# Tuning a nanobody against a DUF86 protein

The starting design was a nanobody that lay across a mostly helical surface of a DUF86 domain-containing protein from an uncultured Selenomonas species. All structures and binding outcomes here came from a prediction model, and none was measured in an assay.

Target: MIISERDAHILQKMTQHCDEIYETLQYFGATKEEFLGNSICHGAACMEFQLVGEGIKLLSRNILGNGPEVPWNRIQEMGDFIGTQYYNADFEKIWDRIHEDIPVLREYCANLLKENNYEIIRVSPIPRK

Starting nanobody: QVKLEESGGGLVQAGGSLRLSCAASERLSSASAMAWFRQAPGAEREFVAVIYLGVPFTYYADSVKGRFTISRDNAKVTVYLQMNNLKREDTAVYFCAVLRVGKNFLKPENYAYWGQGTQVTVSS

Co-folded model of the target and the binder:
Amino acid sequence: MIISERDAHILQKMTQHCDEIYETLQYFGATKEEFLGNSICHGAACMEFQLVGEGIKLLSRNILGNGPEVPWNRIQEMGDFIGTQYYNADFEKIWDRIHEDIPVLREYCANLLKENNYEIIRVSPIPRK
Amino acid sequence: QVKLEESGGGLVQAGGSLRLSCAASERLSSASAMAWFRQAPGAEREFVAVIYLGVPFTYYADSVKGRFTISRDNAKVTVYLQMNNLKREDTAVYFCAVLRVGKNFLKPENYAYWGQGTQVTVSS
């Protein structure tokens, strides 16, 4: 499908935020135990997750309809929960969304950008300690 | 149906190194991941390492951290496992596998395609 320049920029930001989630996890050693137990780790990863969810709200609706395989609602709802009820966050569920849902959304966004001749903006690895 | 072919197994002395390769017969979804599992005689198949194909994520079992490195080529068709400082307990059949899209990478039942396995034997 053909996309507007506005939607392309939103998609580019969303893919960057997706990649930042994983760069954060890699910086802290990538374990579930570290994510659950380290508030710096899950705080940083959750901020990026929330920003992915904000991108979903900004995209033209036909982009969402063109990707029915993407769990748009589940991702957006988790982002909203992070933004409004973080003190009650279930980090096990957030971990599941990160590993089950975000790769599907990231693939769709990247493919749509490539199809429209937009670049995927690369995230620099976070230096390890 | 995706076919996976492992190679690079063999006999190696403790402290030595091996590099396993896994070639997929066709391009894989970037929402997926490729992993290595291993199975020692009489044991259950255990997770070793995973690399996601579309996001910058790798993960290792505690028993191999710092000794094993998972990587992939730019075509995302071949995955490697560099195994350094091998120990006798690393002796197993090593299997390459492809994760079902949208599934947790730790559980073997979440993998759609499996290779035939390659034997790694570590002698003293």

Numbering runs sequentially along each chain, without an antibody scheme. CDR1 hydrogen-bonded to the target's E107. CDR2 stretched from the target's D19–Q26 helix and the loop after it to H99, P103 and R106, while CDR3 rested F105 against the target's H99.

Each design added mutations to the template, meaning the best nanobody so far. Mutated positions always belong to the nanobody.

## 1. S30L

S30 in CDR1 hydrogen-bonded to the target's E107 through both backbone and side chain. The predicted interface for S30L was worse than the template's. No reliable pose emerged, perhaps because leucine was too bulky here.

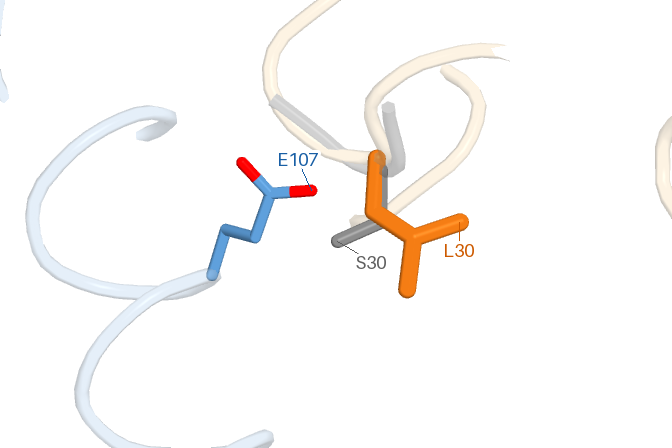
S30L beside the target's E107, with the old side chain gray, the new one orange and target residues blue. Dashes in these pictures mark polar contacts in a single prediction; the text counts only contacts that most of the models share.

## 2. T58I

T58 in CDR2 used its backbone and hydroxyl to bond with the target's Q26. The model suggested that T58I left recognition about the same, and the template stayed. Isoleucine kept the backbone bond, so the hydroxyl seemed dispensable.

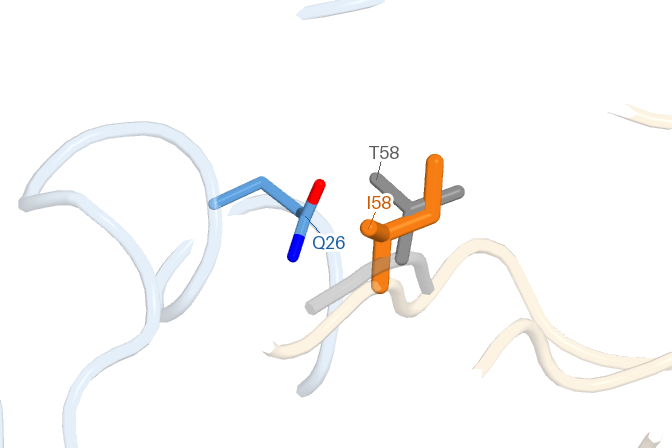
T58I and the target's Q26.

## 3. S29T

S29 in CDR1 also hydrogen-bonded to the target's E107. The predicted grip of S29T loosened sharply, and the model could not place it with confidence. Threonine retains a hydroxyl, so its extra methyl may have disturbed the loop.

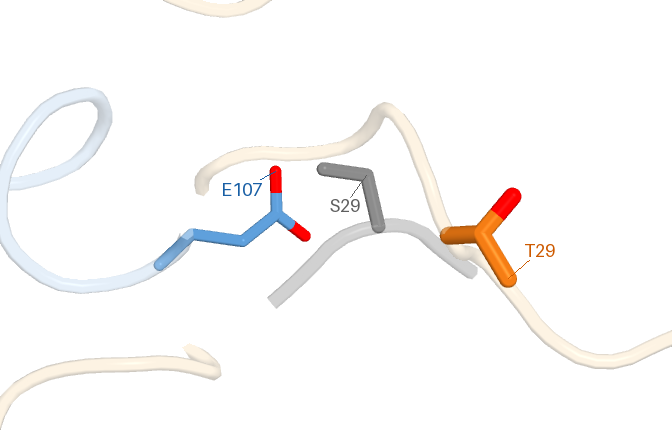
S29T overlaid on the earlier pose, with the target's E107.

## 4. S30G

This mutation removed the serine side chain that bonded to the target's E107. The computed interface was far better, and S30G became the template. Glycine kept its backbone bond to E107, although the nanobody's S29 and A31 lost their bonds to it. Lost bonds cannot explain a gain, but glycine's small size and flexibility may have let CDR1 settle more comfortably.

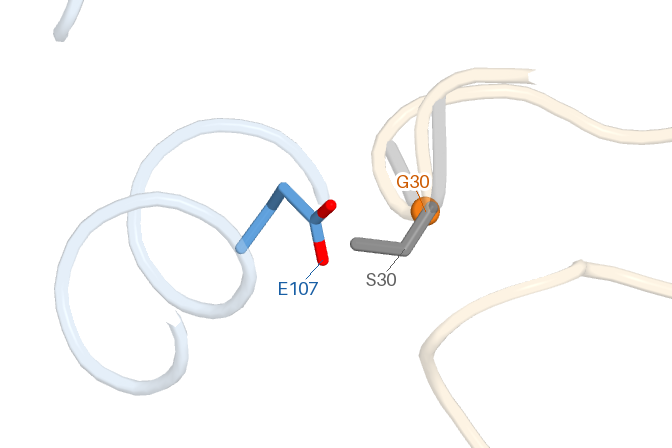
S30G and the target's E107.

## 5. T58I and L106E

T58 bonded to the target's Q26, while L106 in CDR3 had no consistent partner. The model suggested that the pair enhanced recognition, and both were carried forward.

I58 only grazed the target's Q26 and A30, and E106 brushed its K32 and W95. The nanobody's N104 gained a hydrogen bond to the target's D96 and packing against E100. Glutamate may suit the nearby lysine, but this design did not separate the two mutations.

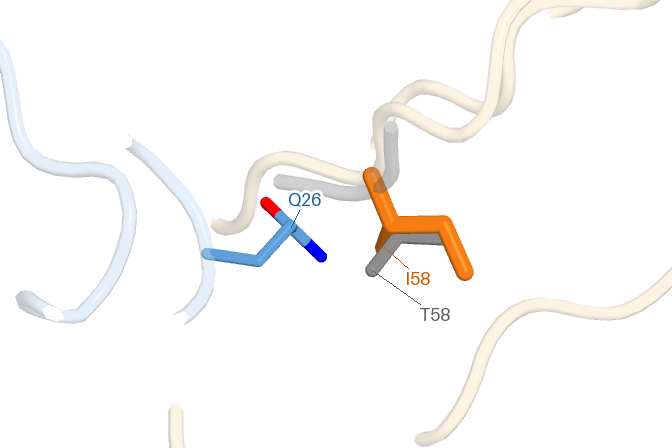
T58I, one of the two mutations, with the target's Q26.

## 6. G102D

G102 in CDR3 lightly touched the target's E100 and V104. The modelled grip of G102D loosened greatly, with no dependable pose. Aspartate probably added unwelcome bulk, as well as negative charge near an acidic stretch.

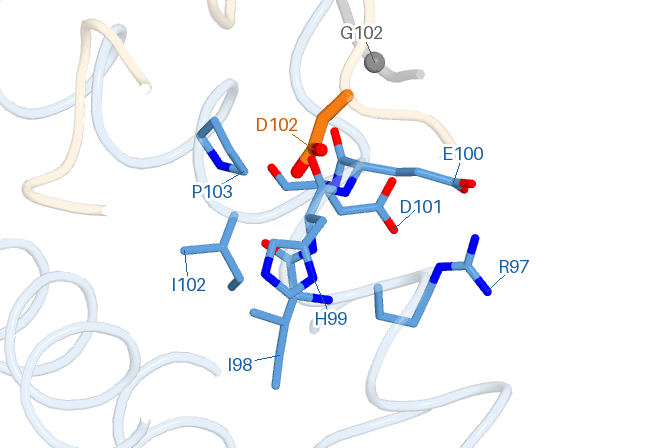
G102D overlaid on the earlier pose, with target residues R97 to P103.

## 7. G30Y and G102A

G30 made a backbone bond to the target's E107, and G102 skimmed its E100 and V104. The predicted interface was far worse than the template's, and no convincing pose appeared. Either new side chain could have crowded its loop.

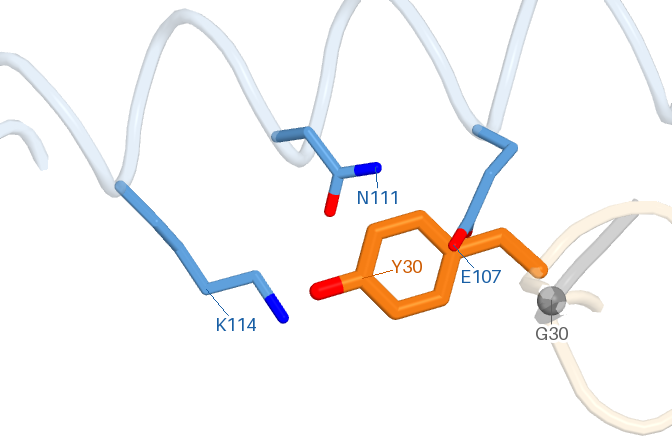
G30Y overlaid on the earlier pose, with the target's E107, N111 and K114.

## 8. G54S

The backbone of G54 in CDR2 bonded to the target's R106. The model suggested that G54S severely hindered recognition. Serine kept that bond, added one to the target's P103 backbone and pressed against E107. However, the nanobody's G30 and A31 lost their hold on E107, so serine may have displaced CDR1.

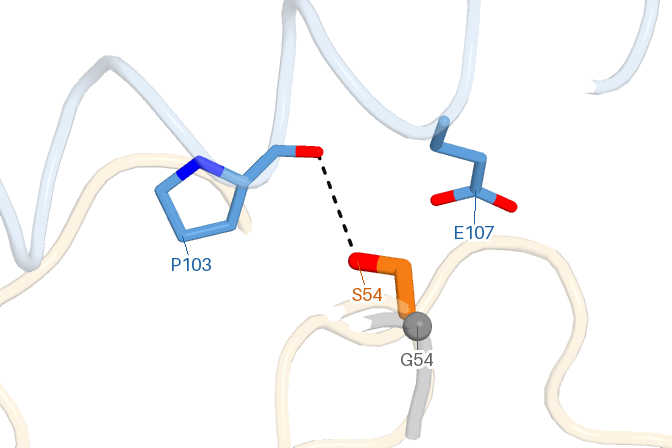
G54S with the target's P103 and E107.

## 9. P56G

P56 in CDR2 nestled against the target's D19, Y22 and E23. The predicted grip of P56G loosened. Glycine traded that packing for a backbone bond to Y22, and its neighbors lost contacts with the target's Y22, L25 and R106. The proline ring probably both filled space and stiffened the loop.

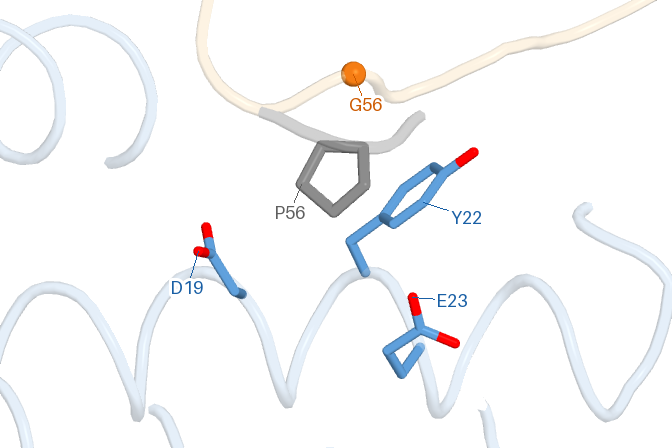
P56G with the target's D19, Y22 and E23.

## 10. F57L

F57 in CDR2 lay among the target's Y22, L25, A30 and H99. The computed interface for F57L was about equal to the template's, and the mutation was not kept. Leucine packed only against Y22, but new bonds from the nanobody's P56 to the target's Q26 and from Y59 to H99 may have compensated.

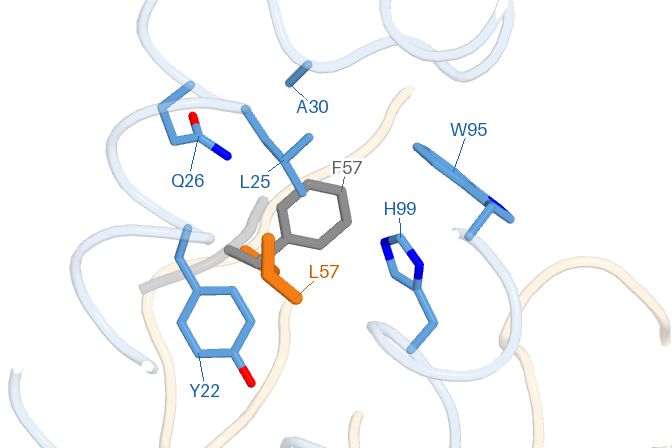
F57L with target residues including Y22, L25, A30 and H99.

## 11. G30Y

G30, with its backbone bond to the target's E107, was now changed alone. The model suggested that G30Y hindered recognition. Tyrosine kept the bond and leaned on E107, while the nanobody's E106 formed a salt bridge with the target's K32. These contacts do not explain the decline, though it fits a preference for a small residue here. The steeper fall in design 7 suggests that G102A also did harm.

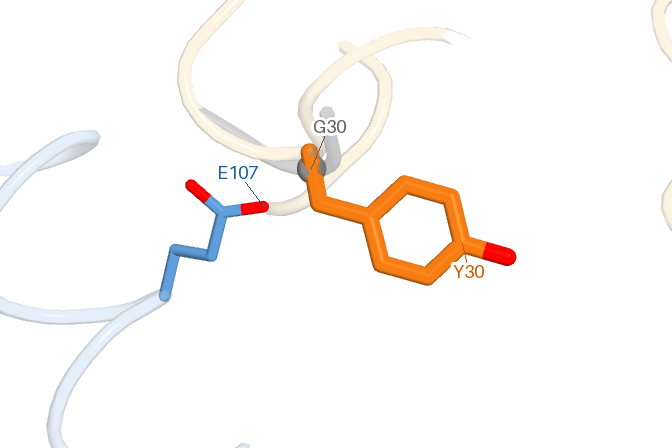
G30Y and the target's E107.

## 12. F105W

F105 in CDR3 sat against the target's W95 and H99. The predicted grip of F105W tightened, making it the new template. Tryptophan packed only against H99, but the nanobody's E106 gained a hydrogen bond to the target's W95, and I58 regained its backbone bond to Q26. The larger ring may have seated CDR3 better, despite E106 now lying near the like-charged D96 of the target.

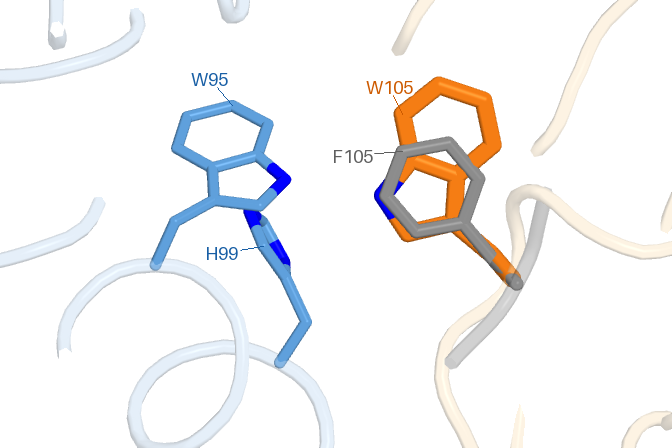
F105W with the target's W95 and H99.

## 13. A31S and F57Q

A31 in CDR1 rested on the target's V104 and E107, and F57 on its Y22, L25, A30 and H99. The predicted interface was far worse than the template's. S31 kept only V104 and Q57 only Y22, while the nanobody's P56 slipped off the target's D19 and E23. Polar replacements probably weakened the packing, though neither can be blamed alone.

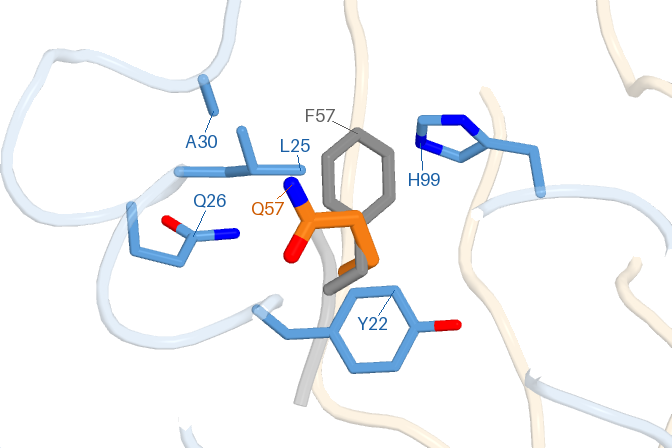
F57Q with the target's Y22, L25, Q26, A30 and H99.

## 14. N104D

N104 in CDR3 hydrogen-bonded to the target's D96 and lay against E100. The model suggested that N104D strongly hindered recognition. Aspartate held no lasting contact. It has nearly the same shape as asparagine, but cannot donate a side-chain hydrogen bond and was probably repelled by both acids.

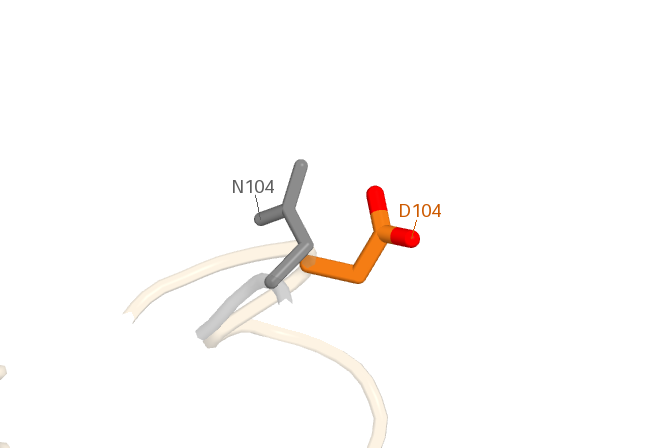
N104D with the old binder overlaid on the new pose and no target residue close enough to draw.

## 15. Y52L

Y52 in CDR2 bonded to the backbone of the target's H99 and packed against P103. The modelled grip of Y52L loosened drastically, leaving no trustworthy pose. Leucine lacks both the hydroxyl and the flat ring, which together probably anchored the loop.

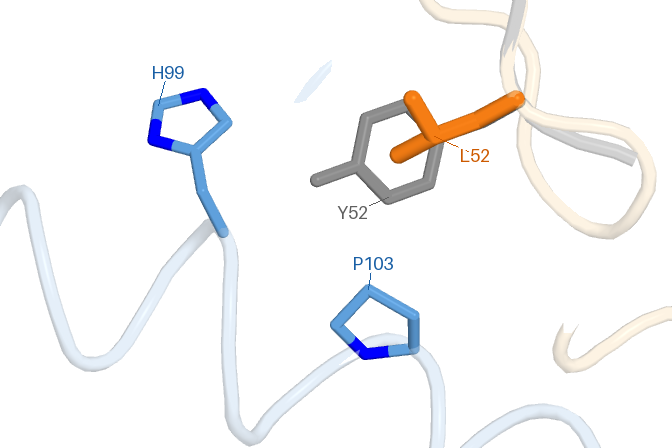
Y52L with the target's H99 and P103.

## 16. I58T

I58 made a backbone bond to the target's Q26, and this mutation restored the original threonine. The predicted interface was about equal, so isoleucine stayed. The side-chain bond to Q26 returned without evident benefit, which points to L106E as the likely source of the gain in design 5.

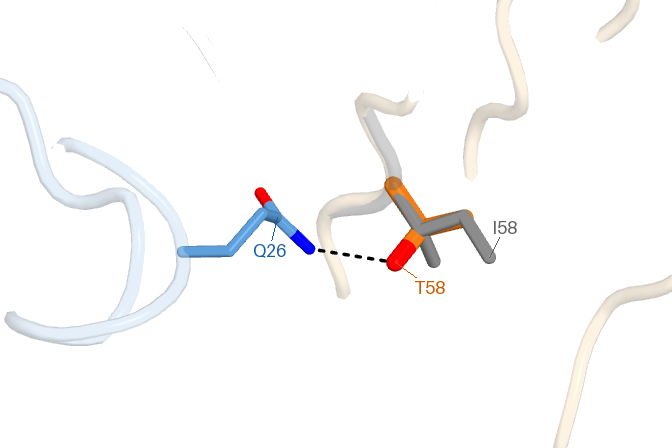
I58T and the target's Q26.

## 17. Y59M

Y59 in CDR2 covered the target's loop residues A30 and T31. The model suggested that Y59M made little difference to recognition, and it was not adopted. Methionine covered the same residues, so an aromatic ring seemed unnecessary.

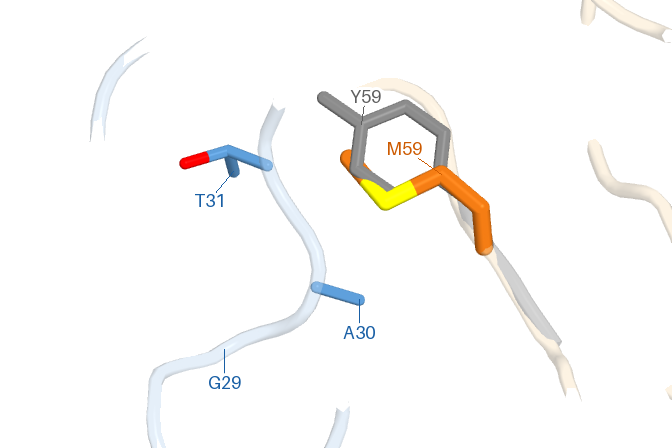
Y59M with the target's G29, A30 and T31.

## 18. Y59D

The same tyrosine, lying over the target's A30 and T31, became aspartate. The predicted grip of Y59D loosened. Aspartate only skimmed the target's G29 and A30, probably being too short and polar to cover this loop.

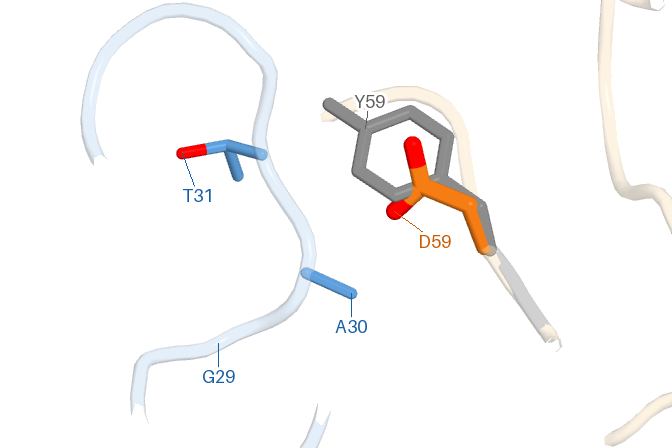
Y59D with the target's G29, A30 and T31.

## What this target wants

The best nanobody was design 12, carrying S30G, T58I, F105W and L106E. It had a confidently modelled interface and was predicted to bind far better than the start.

Final nanobody: QVKLEESGGGLVQAGGSLRLSCAASERLSGASAMAWFRQAPGAEREFVAVIYLGVPFIYYADSVKGRFTISRDNAKVTVYLQMNNLKREDTAVYFCAVLRVGKNWEKPENYAYWGQGTQVTVSS

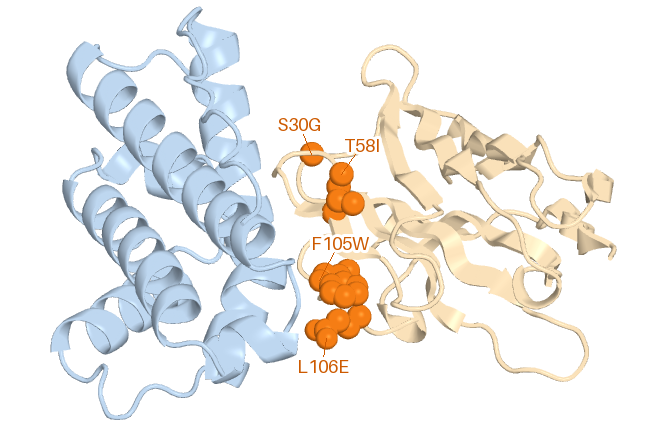
The final complex, with the target pale blue, the nanobody pale orange and the changed side chains as orange spheres.

The predictions favored a CDR2 that carried much of the interface, with Y52 against the target's H99 and P103, and P56 against its D19, Y22 and E23. Nanobody positions 57 and 59 did well with sizeable hydrophobic side chains, aromatic or not, while 58 accepted threonine or isoleucine.

In CDR3, they favored neutral N104 facing the target's D96 and E100, tryptophan at 105 against its H99, and probably glutamate at 106 near its K32 and W95. Near the target's E107, they favored a compact CDR1 with S29 and G30.

The changes to avoid, by these predictions, were side chains at the nanobody's glycines 30, 54 and 102, threonine at 29, and aspartate at 59 or 104. Extra contacts alone were a poor guide, since several designs gained some and still fared worse.